The starting design was an antibody Fv modelled against PRTRC genetic system protein C from Victivallis, or possibly one domain of it.

Target sequence: MATRSSSRIFSYNGKVLEDPVPNEPVKKAMEILSVMHPELNNAVLKGPTVGRDGVKHYKIEKRVGNFN

Starting design: VH: QVQLVQSGAEVKKPGASVKVSCKASGYTFTSYLIHWVRQAPGQGLEWMGTILPSYGVTNYAQKFQGRVSMTRDTSTSTVYMELSSLRYEDTAVYYCARDGFSFGGGGGQIKTGYFEYWGQGTLVTVSS VL: QSVLTQPASVSGSPGQSITISCTGTSSDVGNYDSVSWYQQHPGKAPKLMIYEVSNRPSGVSSRFSGSKSGNTASLTISGLQAEDEADYYCFSVSSNSQYVFGGGTKLTVL

Modelled complex:
């Protein structure tokens, strides 16, 4: 069985974030991403959805208060 | 009871390094971020950086990038902050603080970025 | 490095309500519901009073409340007491992968 490159992408605000630990469970990647990117505060992980290329796409979405 | 107990006060000369310890107890050490915050005499609070004890991953304030190193020892539930190339303006009280968000929970929402428990502070004096 | 803007000092009489402001930008206070507030008495470590804009940790008096409108967060202390005399700091996430404190506000109870 051939070794595959990373099969997942994390995005936030339309921008791809580098997966710091592509061989670890998604939960551990999210823990590390939260340290590297504190702006993910109050964010939730959506997905995955699978693109035509077979890559899993995880979307990180922050929850914003409805009224400021 | 959550406790963060820091090492004692230090006096250092300019150009030296200091390493402050922060021993955590009363909670699951690897489930919470630890932050370091300093306060120069008569001044405000300044965030220095953050460590995730489970992986040792860090995020440093830009001001300290290149001079600060944060590490941990999970066997003793202790984090360390080392500041090198010390200057007179590094004279301050250095605090460790535990984030309020637990990564051990089952929720998918990340709510880090607040300092729920604080150490007692460590005075570092830089003088010749 | 950015600093959130707080008034240098505020004052009030016992029993009054006072509000301390914390103004940032759309890159911090405006875009993130991460604002926390810390009370610090002289010689003591800071104490968390409010987190996530308006949440009060267990053990913090209901006289303390937090809110946000646009790029400005506010800490309101009702029924002001002598023990409330302290320094107060706001704190927020910033979009540049950093955290930022406010400059601090000295509250004097007259």
């Amino acid at each position: 069985m051939a070794t595959r490159s990373s099969s997942r992408i994390f995005s936030y605000n339309g921008k791809v974030l580098e997966d710091p630990v592509p061989n670890e469970p998604v939960k551990k990647a999210m823990e590390i991403l939260s340290v590297m990117h504190p702006e993910l505060n109050n964010a939730v992980l959506k997905g995955p959805t699978v693109g035509r290329d077979g890559v899993k796409h995880y979307k990180i979405e922050k929850r914003v208060g409805n009224f400021n | 009871q959550v406790q963060l107990v820091q090492s004692g006060a230090e006096v250092k000369k300019p150009g030296a390094s200091v390493k402050v310890s922060c021993k955590a107890s009363g909670y699951t050490f690897t489930s919470y971020l630890i932050h370091w915050v300093r306060q120069a005499p008569g001044q405000g609070l300044e965030w220095m950086g953050t460590i995730l004890p489970s992986y040792g991953v860090t995020n440093y304030a830009q001001k300290f990038q290149g001079r600060v190193s944060m590490t941990r020892d999970t066997s003793t539930s202790t984090v360390y902050m080392e500041l090198s190339s010390l200057r007179y303006e590094d004279t301050a009280v250095y605090y460790c603080a535990r984030d309020g968000f637990s990564f051990g929970g089952g929720g998918g929402q990340i709510k880090t970025g607040y300092f729920e428990y604080w150490g007692q502070g460590t005075l570092v004096t830089v003088s010749s | 490095q950015s600093v959130l803007t707080q008034p240098a000092s505020v004052s009030g009489s016992p029993g009054q309500s006072i509000t301390i402001s914390c103004t940032g930008t759309s890159s911090d206070v405006g875009n993130y519901d991460s604002v926390s507030w810390y009370q610090q008495h002289p010689g003591k470590a800071p104490k968390l009073m409010i987190y996530e804009v308006s949440n009060r940790p267990s053990g913090v008096s209901s006289r303390f409340s937090g809110s946000k409108s646009g790029n400005t967060a506010s800490l309101t202390i009702s029924g002001l007491q002598a023990e409330d005399e302290a320094d107060y700091y706001c704190f927020s996430v910033s979009s540049n992968s950093q955290y930022v404190f406010g400059g601090g506000t000295k509250l004097t109870v007259l």

Numbering is sequential along each chain. Heavy-chain CDR-H1 and CDR-H2 covered a helical target face bearing I32 and V35, while CDR-H3 ran along target N41 to V44, making backbone hydrogen bonds. The light chain met target P38, E39 and K62. All structures and outcomes here were computed, not measured. Each design was built on and compared with the baseline, the best design up to that point.

Heavy-chain V57A with light-chain Y32S ranked level with the baseline. In CDR-H2, alanine still touched target I32 but no longer reached V35, and in CDR-L1, serine gave up the tyrosine's packing on target E39. A new hydrogen bond from light-chain S34 to target N41 may have offset these losses.

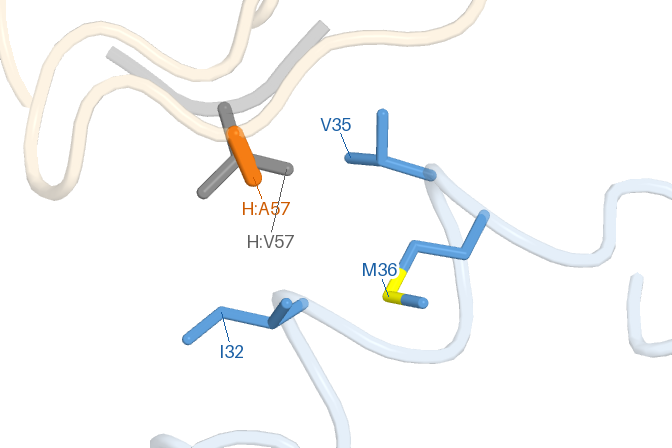
Heavy-chain V57A is shown by target I32, V35 and M36, with the old side chain gray, the new one orange and the target blue. These views use one predicted model apiece and draw its polar contacts as dashes; the text goes by what most predictions agree on, which may be fewer bonds.

Heavy-chain Y55D/K111L was predicted to weaken binding greatly. Heavy-chain Y55 had packed on target K28 and I32 and hydrogen-bonded to K28, while K111, in CDR-H3, only grazed the target. The variant could not be placed reliably, so trading an aromatic ring for a small charged group is only a plausible cause.

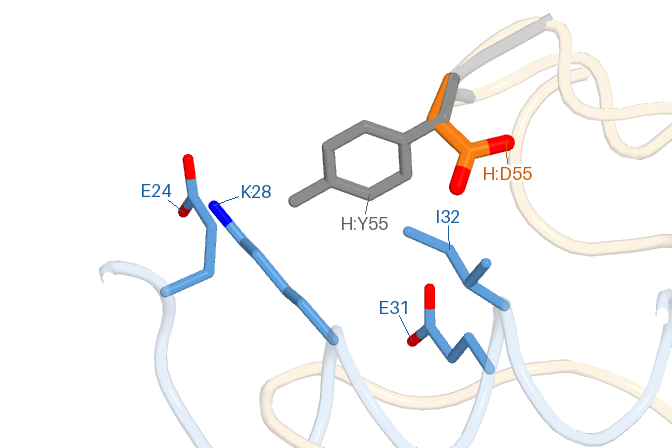
Heavy-chain Y55D is laid onto the earlier design's pose, near target E24, K28, E31 and I32.

The calculation disfavored heavy-chain F103L/I110V, both in CDR-H3. Leucine kept contact with target E31 but lost S34 and a backbone hydrogen bond to K27. Valine lost target M30 and the backbone pairing with A43. The smaller side chains probably filled this surface less well.

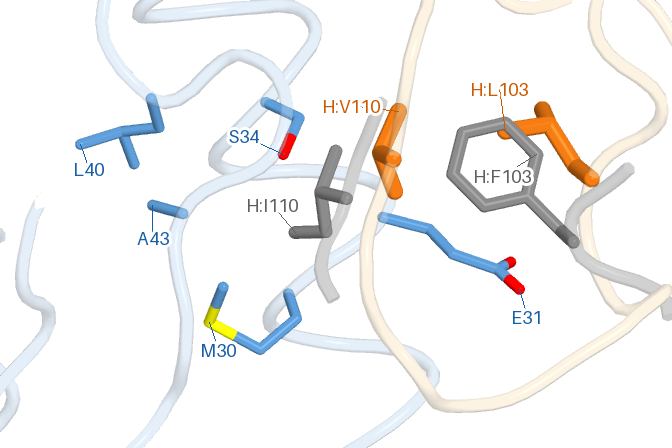
Heavy-chain F103L/I110V is shown with target M30, E31, S34, L40 and A43.

Heavy-chain F103W/I110L ranked worse. Tryptophan left target E31 and S34 for V26, K27, M30 and L45, while leucine kept the backbone pairing and exchanged target S34 for L40. The fresh hydrophobic contacts did not pay off, perhaps because the loop had to shift to make them.

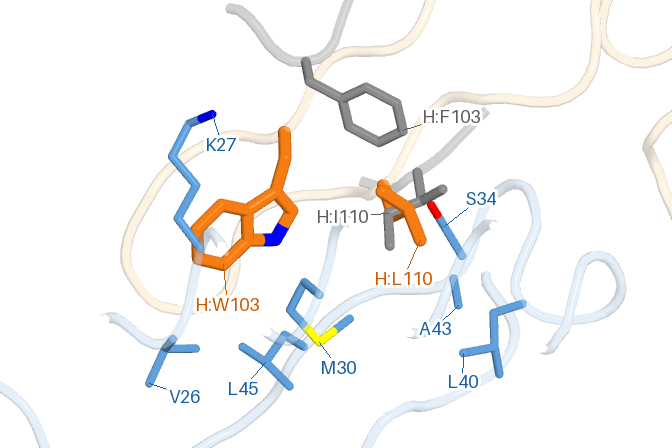
Heavy-chain F103W/I110L is shown with target V26, K27, M30, S34, L40, A43 and L45.

Heavy-chain Y55F/Q109S left predicted binding about the same. Phenylalanine lost the hydrogen bond to target K28 but retained the packing and extended it to V21 and E24, suggesting that the ring mattered more than the hydroxyl. Serine gave up target V44 but hydrogen-bonded to N42 and R63.

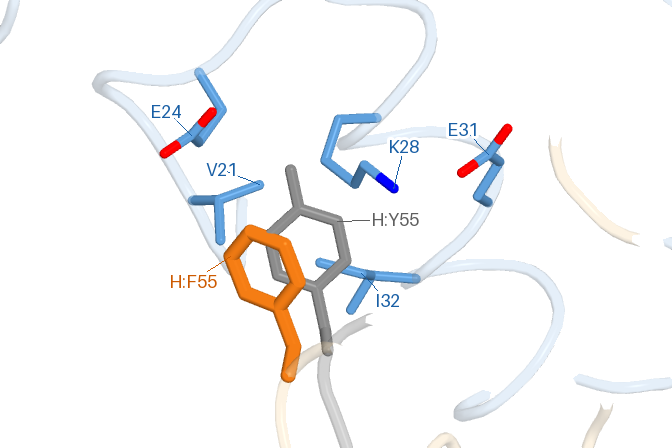
Heavy-chain Y55F is shown with target V21, E24, K28, E31 and I32.

Heavy-chain T50V/G108W/Q109A with light-chain S97I was expected to reduce affinity. Heavy-chain position 50 stayed marginal, and tryptophan gained packing and backbone pairing with target L45. However, alanine lost the glutamine's hold on target N42, and isoleucine in CDR-L3 lost the serine's hydrogen bonds to target M36 and E39. Heavy-chain K111 also came near the like-charged target R63. These polar costs may have outweighed the gain.

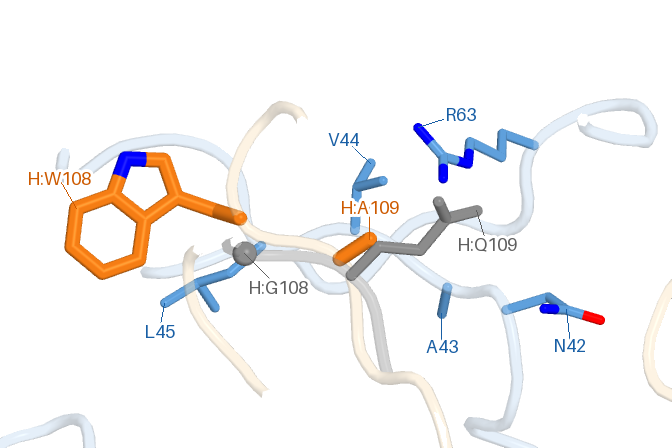
Heavy-chain G108W/Q109A is shown with target N42, A43, V44, L45 and R63.

Heavy-chain G108D/T112I was predicted to strengthen binding, and it became the baseline. Where glycine had hardly met the target, aspartate formed a salt bridge with target R63. Isoleucine preserved the backbone hydrogen bond to target N41 and added packing on S34. Either CDR-H3 replacement could have supplied the gain.

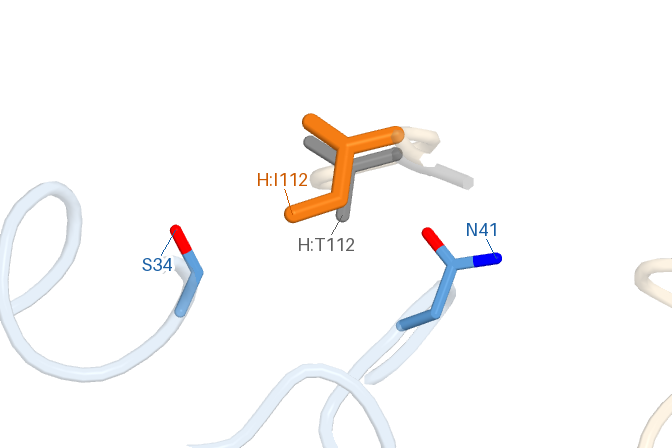
Heavy-chain T112I is shown beside target S34 and N41.

Heavy-chain I34M with light-chain G30E/N31D/N96G ranked better and was carried forward. In CDR-L1, glutamate took up packing on target E39 as light-chain Y32 let go, and aspartate turned a backbone hydrogen bond to target K62 into a salt bridge. Light-chain S34 and E52 gained hydrogen bonds to target N41 and N42, respectively. The other replacements made no steady contact, and no single change can be credited.

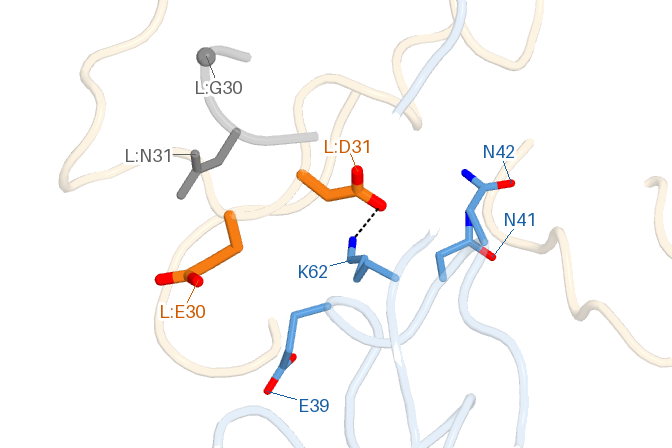
Light-chain G30E/N31D is shown with target E39, N41, N42 and K62.

Predicted binding weakened with heavy-chain L52N and light-chain E52N. The leucine had lain across target E31, I32 and V35; asparagine hydrogen-bonded to E31 and touched I32 but left V35. The light-chain replacement lost the bond to target N42. A polar group seemed a poor substitute on this largely hydrophobic helix face.

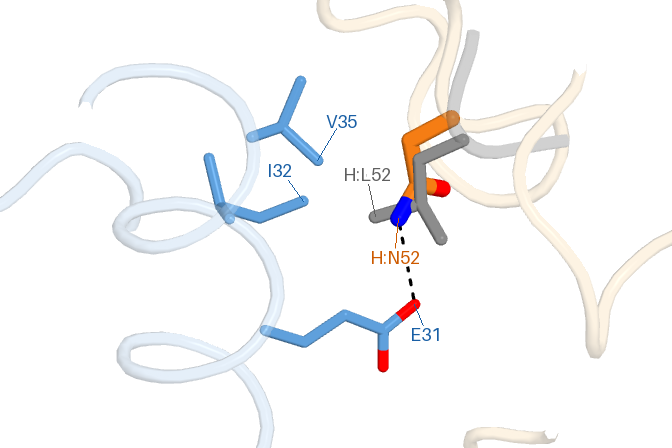
Heavy-chain L52N is shown against target E31, I32 and V35.

Heavy-chain F103Y/K111Y was strongly disfavored by the calculation. Like tryptophan before it, tyrosine at 103 left target E31 for K27, M30 and L45, while position 111 remained peripheral. Heavy-chain Q109 and light-chain E52 both lost hydrogen bonds to target N42. CDR-H3 may have been displaced, though the contacts do not fully explain so large a drop.

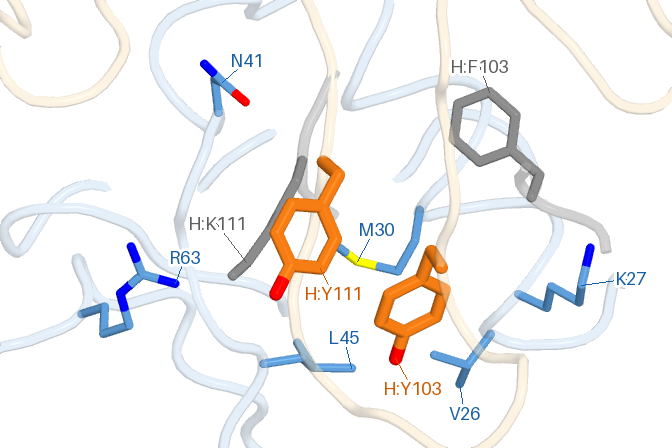
Heavy-chain F103Y/K111Y is shown with target V26, K27, M30, N41, L45 and R63, the old binder laid onto the new pose.

Light-chain D31G/Y99L ranked about even with the baseline. Glycine removed the salt bridge to target K62, while leucine in CDR-L3 packed on target P38 as tyrosine had. The salt bridge therefore looked dispensable, although new backbone pairing between heavy-chain D108 and target L45 may have compensated.

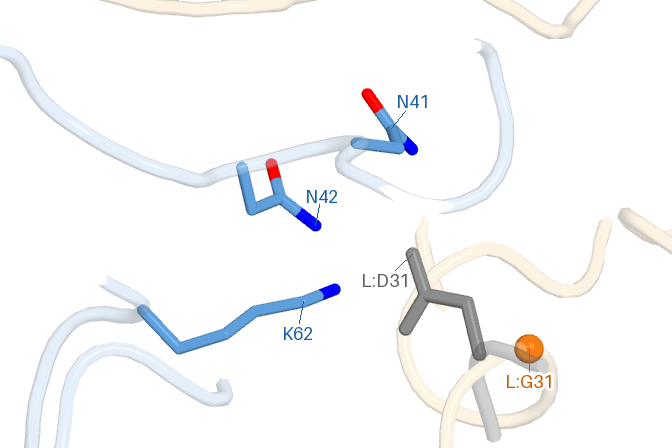
Light-chain D31G is shown near target N41, N42 and K62.

Little change in affinity was expected from heavy-chain I112T with light-chain D31T. The restored heavy-chain threonine lost packing on target S34 but kept the backbone bond to N41, and the light-chain threonine only brushed target K62. Neither lost contact appeared essential.

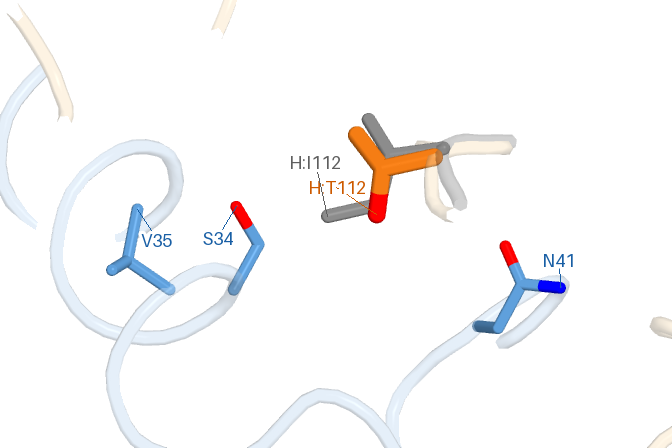
Heavy-chain I112T is shown with target S34, V35 and N41.

The calculation favored heavy-chain G100L with light-chain S94A, making this design the baseline. Neither position, in CDR-H3 and CDR-L3 respectively, touched the target steadily before or after. Heavy-chain I110, however, moved from target M30 and S34 to L40 and N41 and regained backbone pairing with A43. The benefit may have come indirectly, through loop shape.

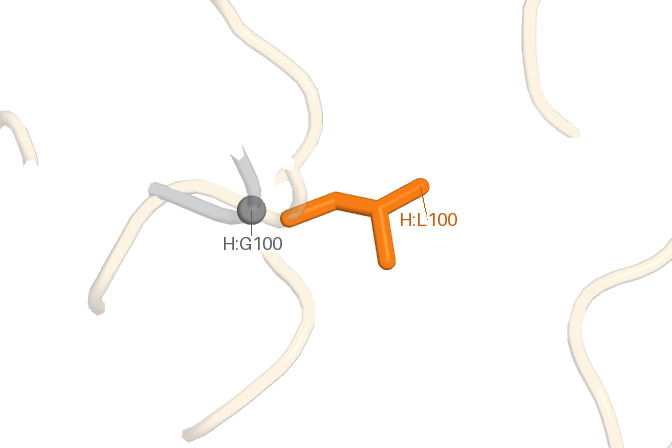
Heavy-chain G100L is shown, with no target residue close enough to be drawn.

Heavy-chain L52N with light-chain S97R was expected to reduce affinity. This time asparagine only skimmed target E31, I32 and V35. Arginine lay against target H37 and P38 but lost the serine's hydrogen bonds to M36 and E39, and formed no salt bridge with that glutamate. Both replacements had also been made at positions changed in earlier disfavored designs, though neither was tested alone.

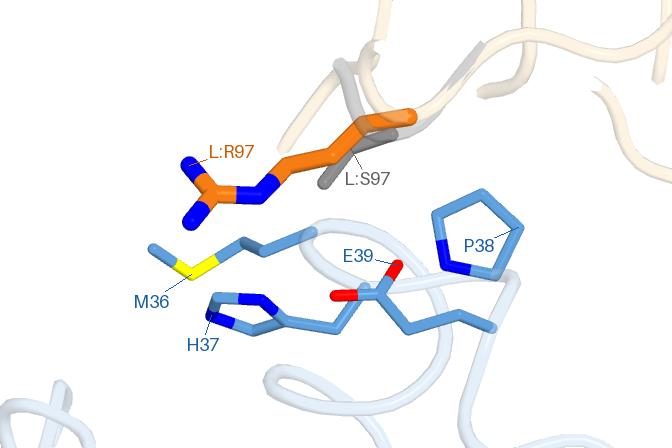
Light-chain S97R is shown with target M36, H37, P38 and E39.

Heavy-chain Y55F/I112L made no clear difference to the ranking. The tyrosine's hydrogen bond, by now to target E24, disappeared, but phenylalanine packed on target V21, E24, K28 and I32, and heavy-chain S54 bonded to K28. Leucine lost packing on target S34 and N41 yet kept the backbone bond, which needs no particular side chain.

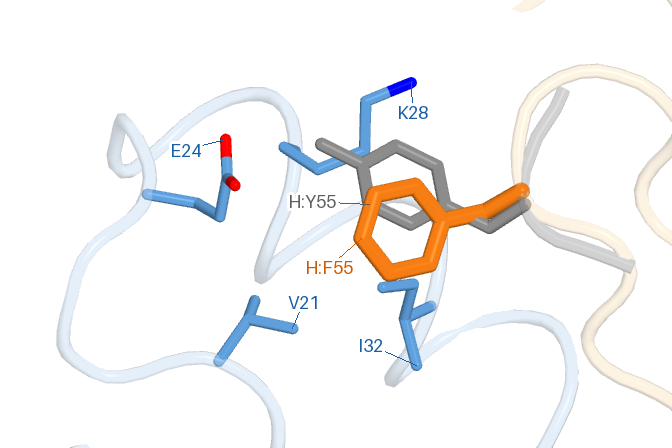
Heavy-chain Y55F is shown among target V21, E24, K28 and I32.

With heavy-chain Y55F and light-chain D31S, predicted binding held steady. The ring again covered target V21, K28 and I32, and serine replaced the salt bridge to target K62 with a hydrogen bond, apparently an adequate exchange.

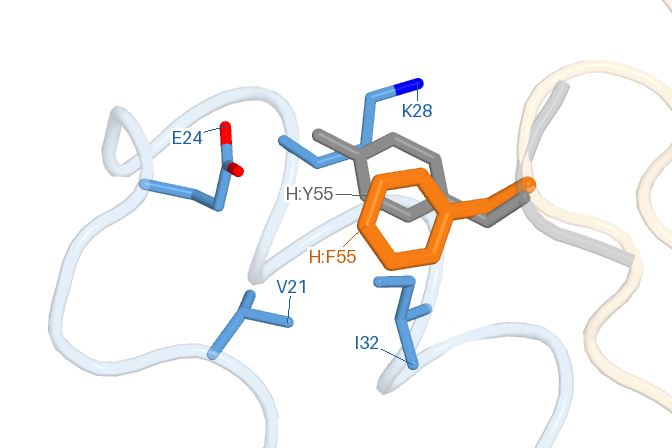
Heavy-chain Y55F is shown next to target V21, E24, K28 and I32.

Heavy-chain Y55F with light-chain D31M/D33L/S54D ranked much like the baseline. Phenylalanine packed much as before. Methionine abandoned target K62, but light-chain E30 took over the salt bridge. Leucine exchanged a backbone hydrogen bond to target N42 for packing on F67, and the new CDR-L2 aspartate made no steady contact.

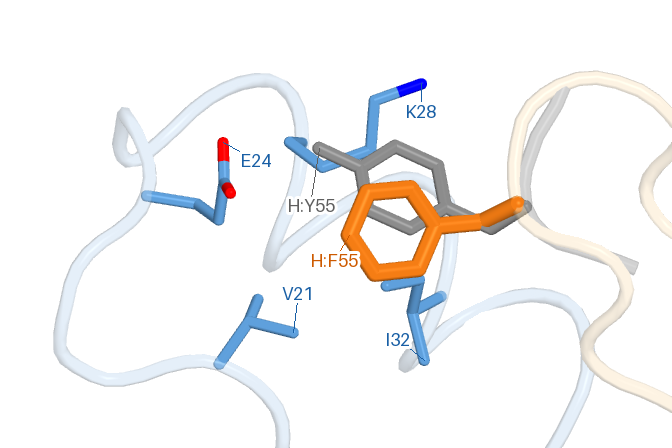
Heavy-chain Y55F is shown alongside target V21, E24, K28 and I32.

The best design overall carried heavy-chain I34M/G100L/G108D/T112I and light-chain G30E/N31D/S94A/N96G. It ranked far better than the start, and its interface was predicted with confidence. In this model, heavy-chain D108 packed on target V44 and no longer bridged to R63.

Final design: VH: QVQLVQSGAEVKKPGASVKVSCKASGYTFTSYLMHWVRQAPGQGLEWMGTILPSYGVTNYAQKFQGRVSMTRDTSTSTVYMELSSLRYEDTAVYYCARDLFSFGGGGDQIKIGYFEYWGQGTLVTVSS VL: QSVLTQPASVSGSPGQSITISCTGTSSDVEDYDSVSWYQQHPGKAPKLMIYEVSNRPSGVSSRFSGSKSGNTASLTISGLQAEDEADYYCFSVASGSQYVFGGGTKLTVL

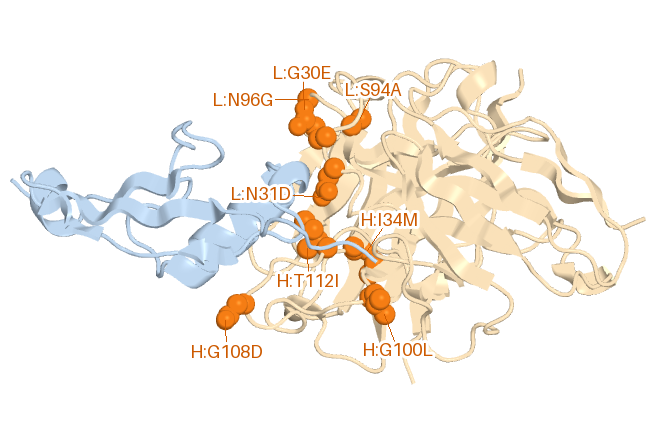
The whole final complex is shown, with the target pale blue, the binder pale orange and side chains that differ from the start as orange spheres.

The predictions favored hydrophobic cover for the target helix from K28 to V35: leucine at heavy-chain 52, tyrosine or phenylalanine at 55, and phenylalanine at 103. Along target N41 to V44, they favored a CDR-H3 that kept its backbone hydrogen bonds, with isoleucine at heavy-chain 110 and a polar side chain at 109. Around target M36 to E39, they favored a small hydrogen-bonding serine at light-chain 97, with tyrosine or leucine at 99 on target P38. Acidic residues near target K62 and R63 appeared in improved designs, but light-chain 31 tolerated varied side chains, as did heavy-chain 112.

The calculation disfavored designs with polar replacements at heavy-chain 52 or 55, substitutes for heavy-chain F103 or I110, bulky uncharged residues at heavy-chain 111, or large side chains at light-chain 97. Because replacements always came in combination, these are tendencies, and no single replacement was shown to be responsible.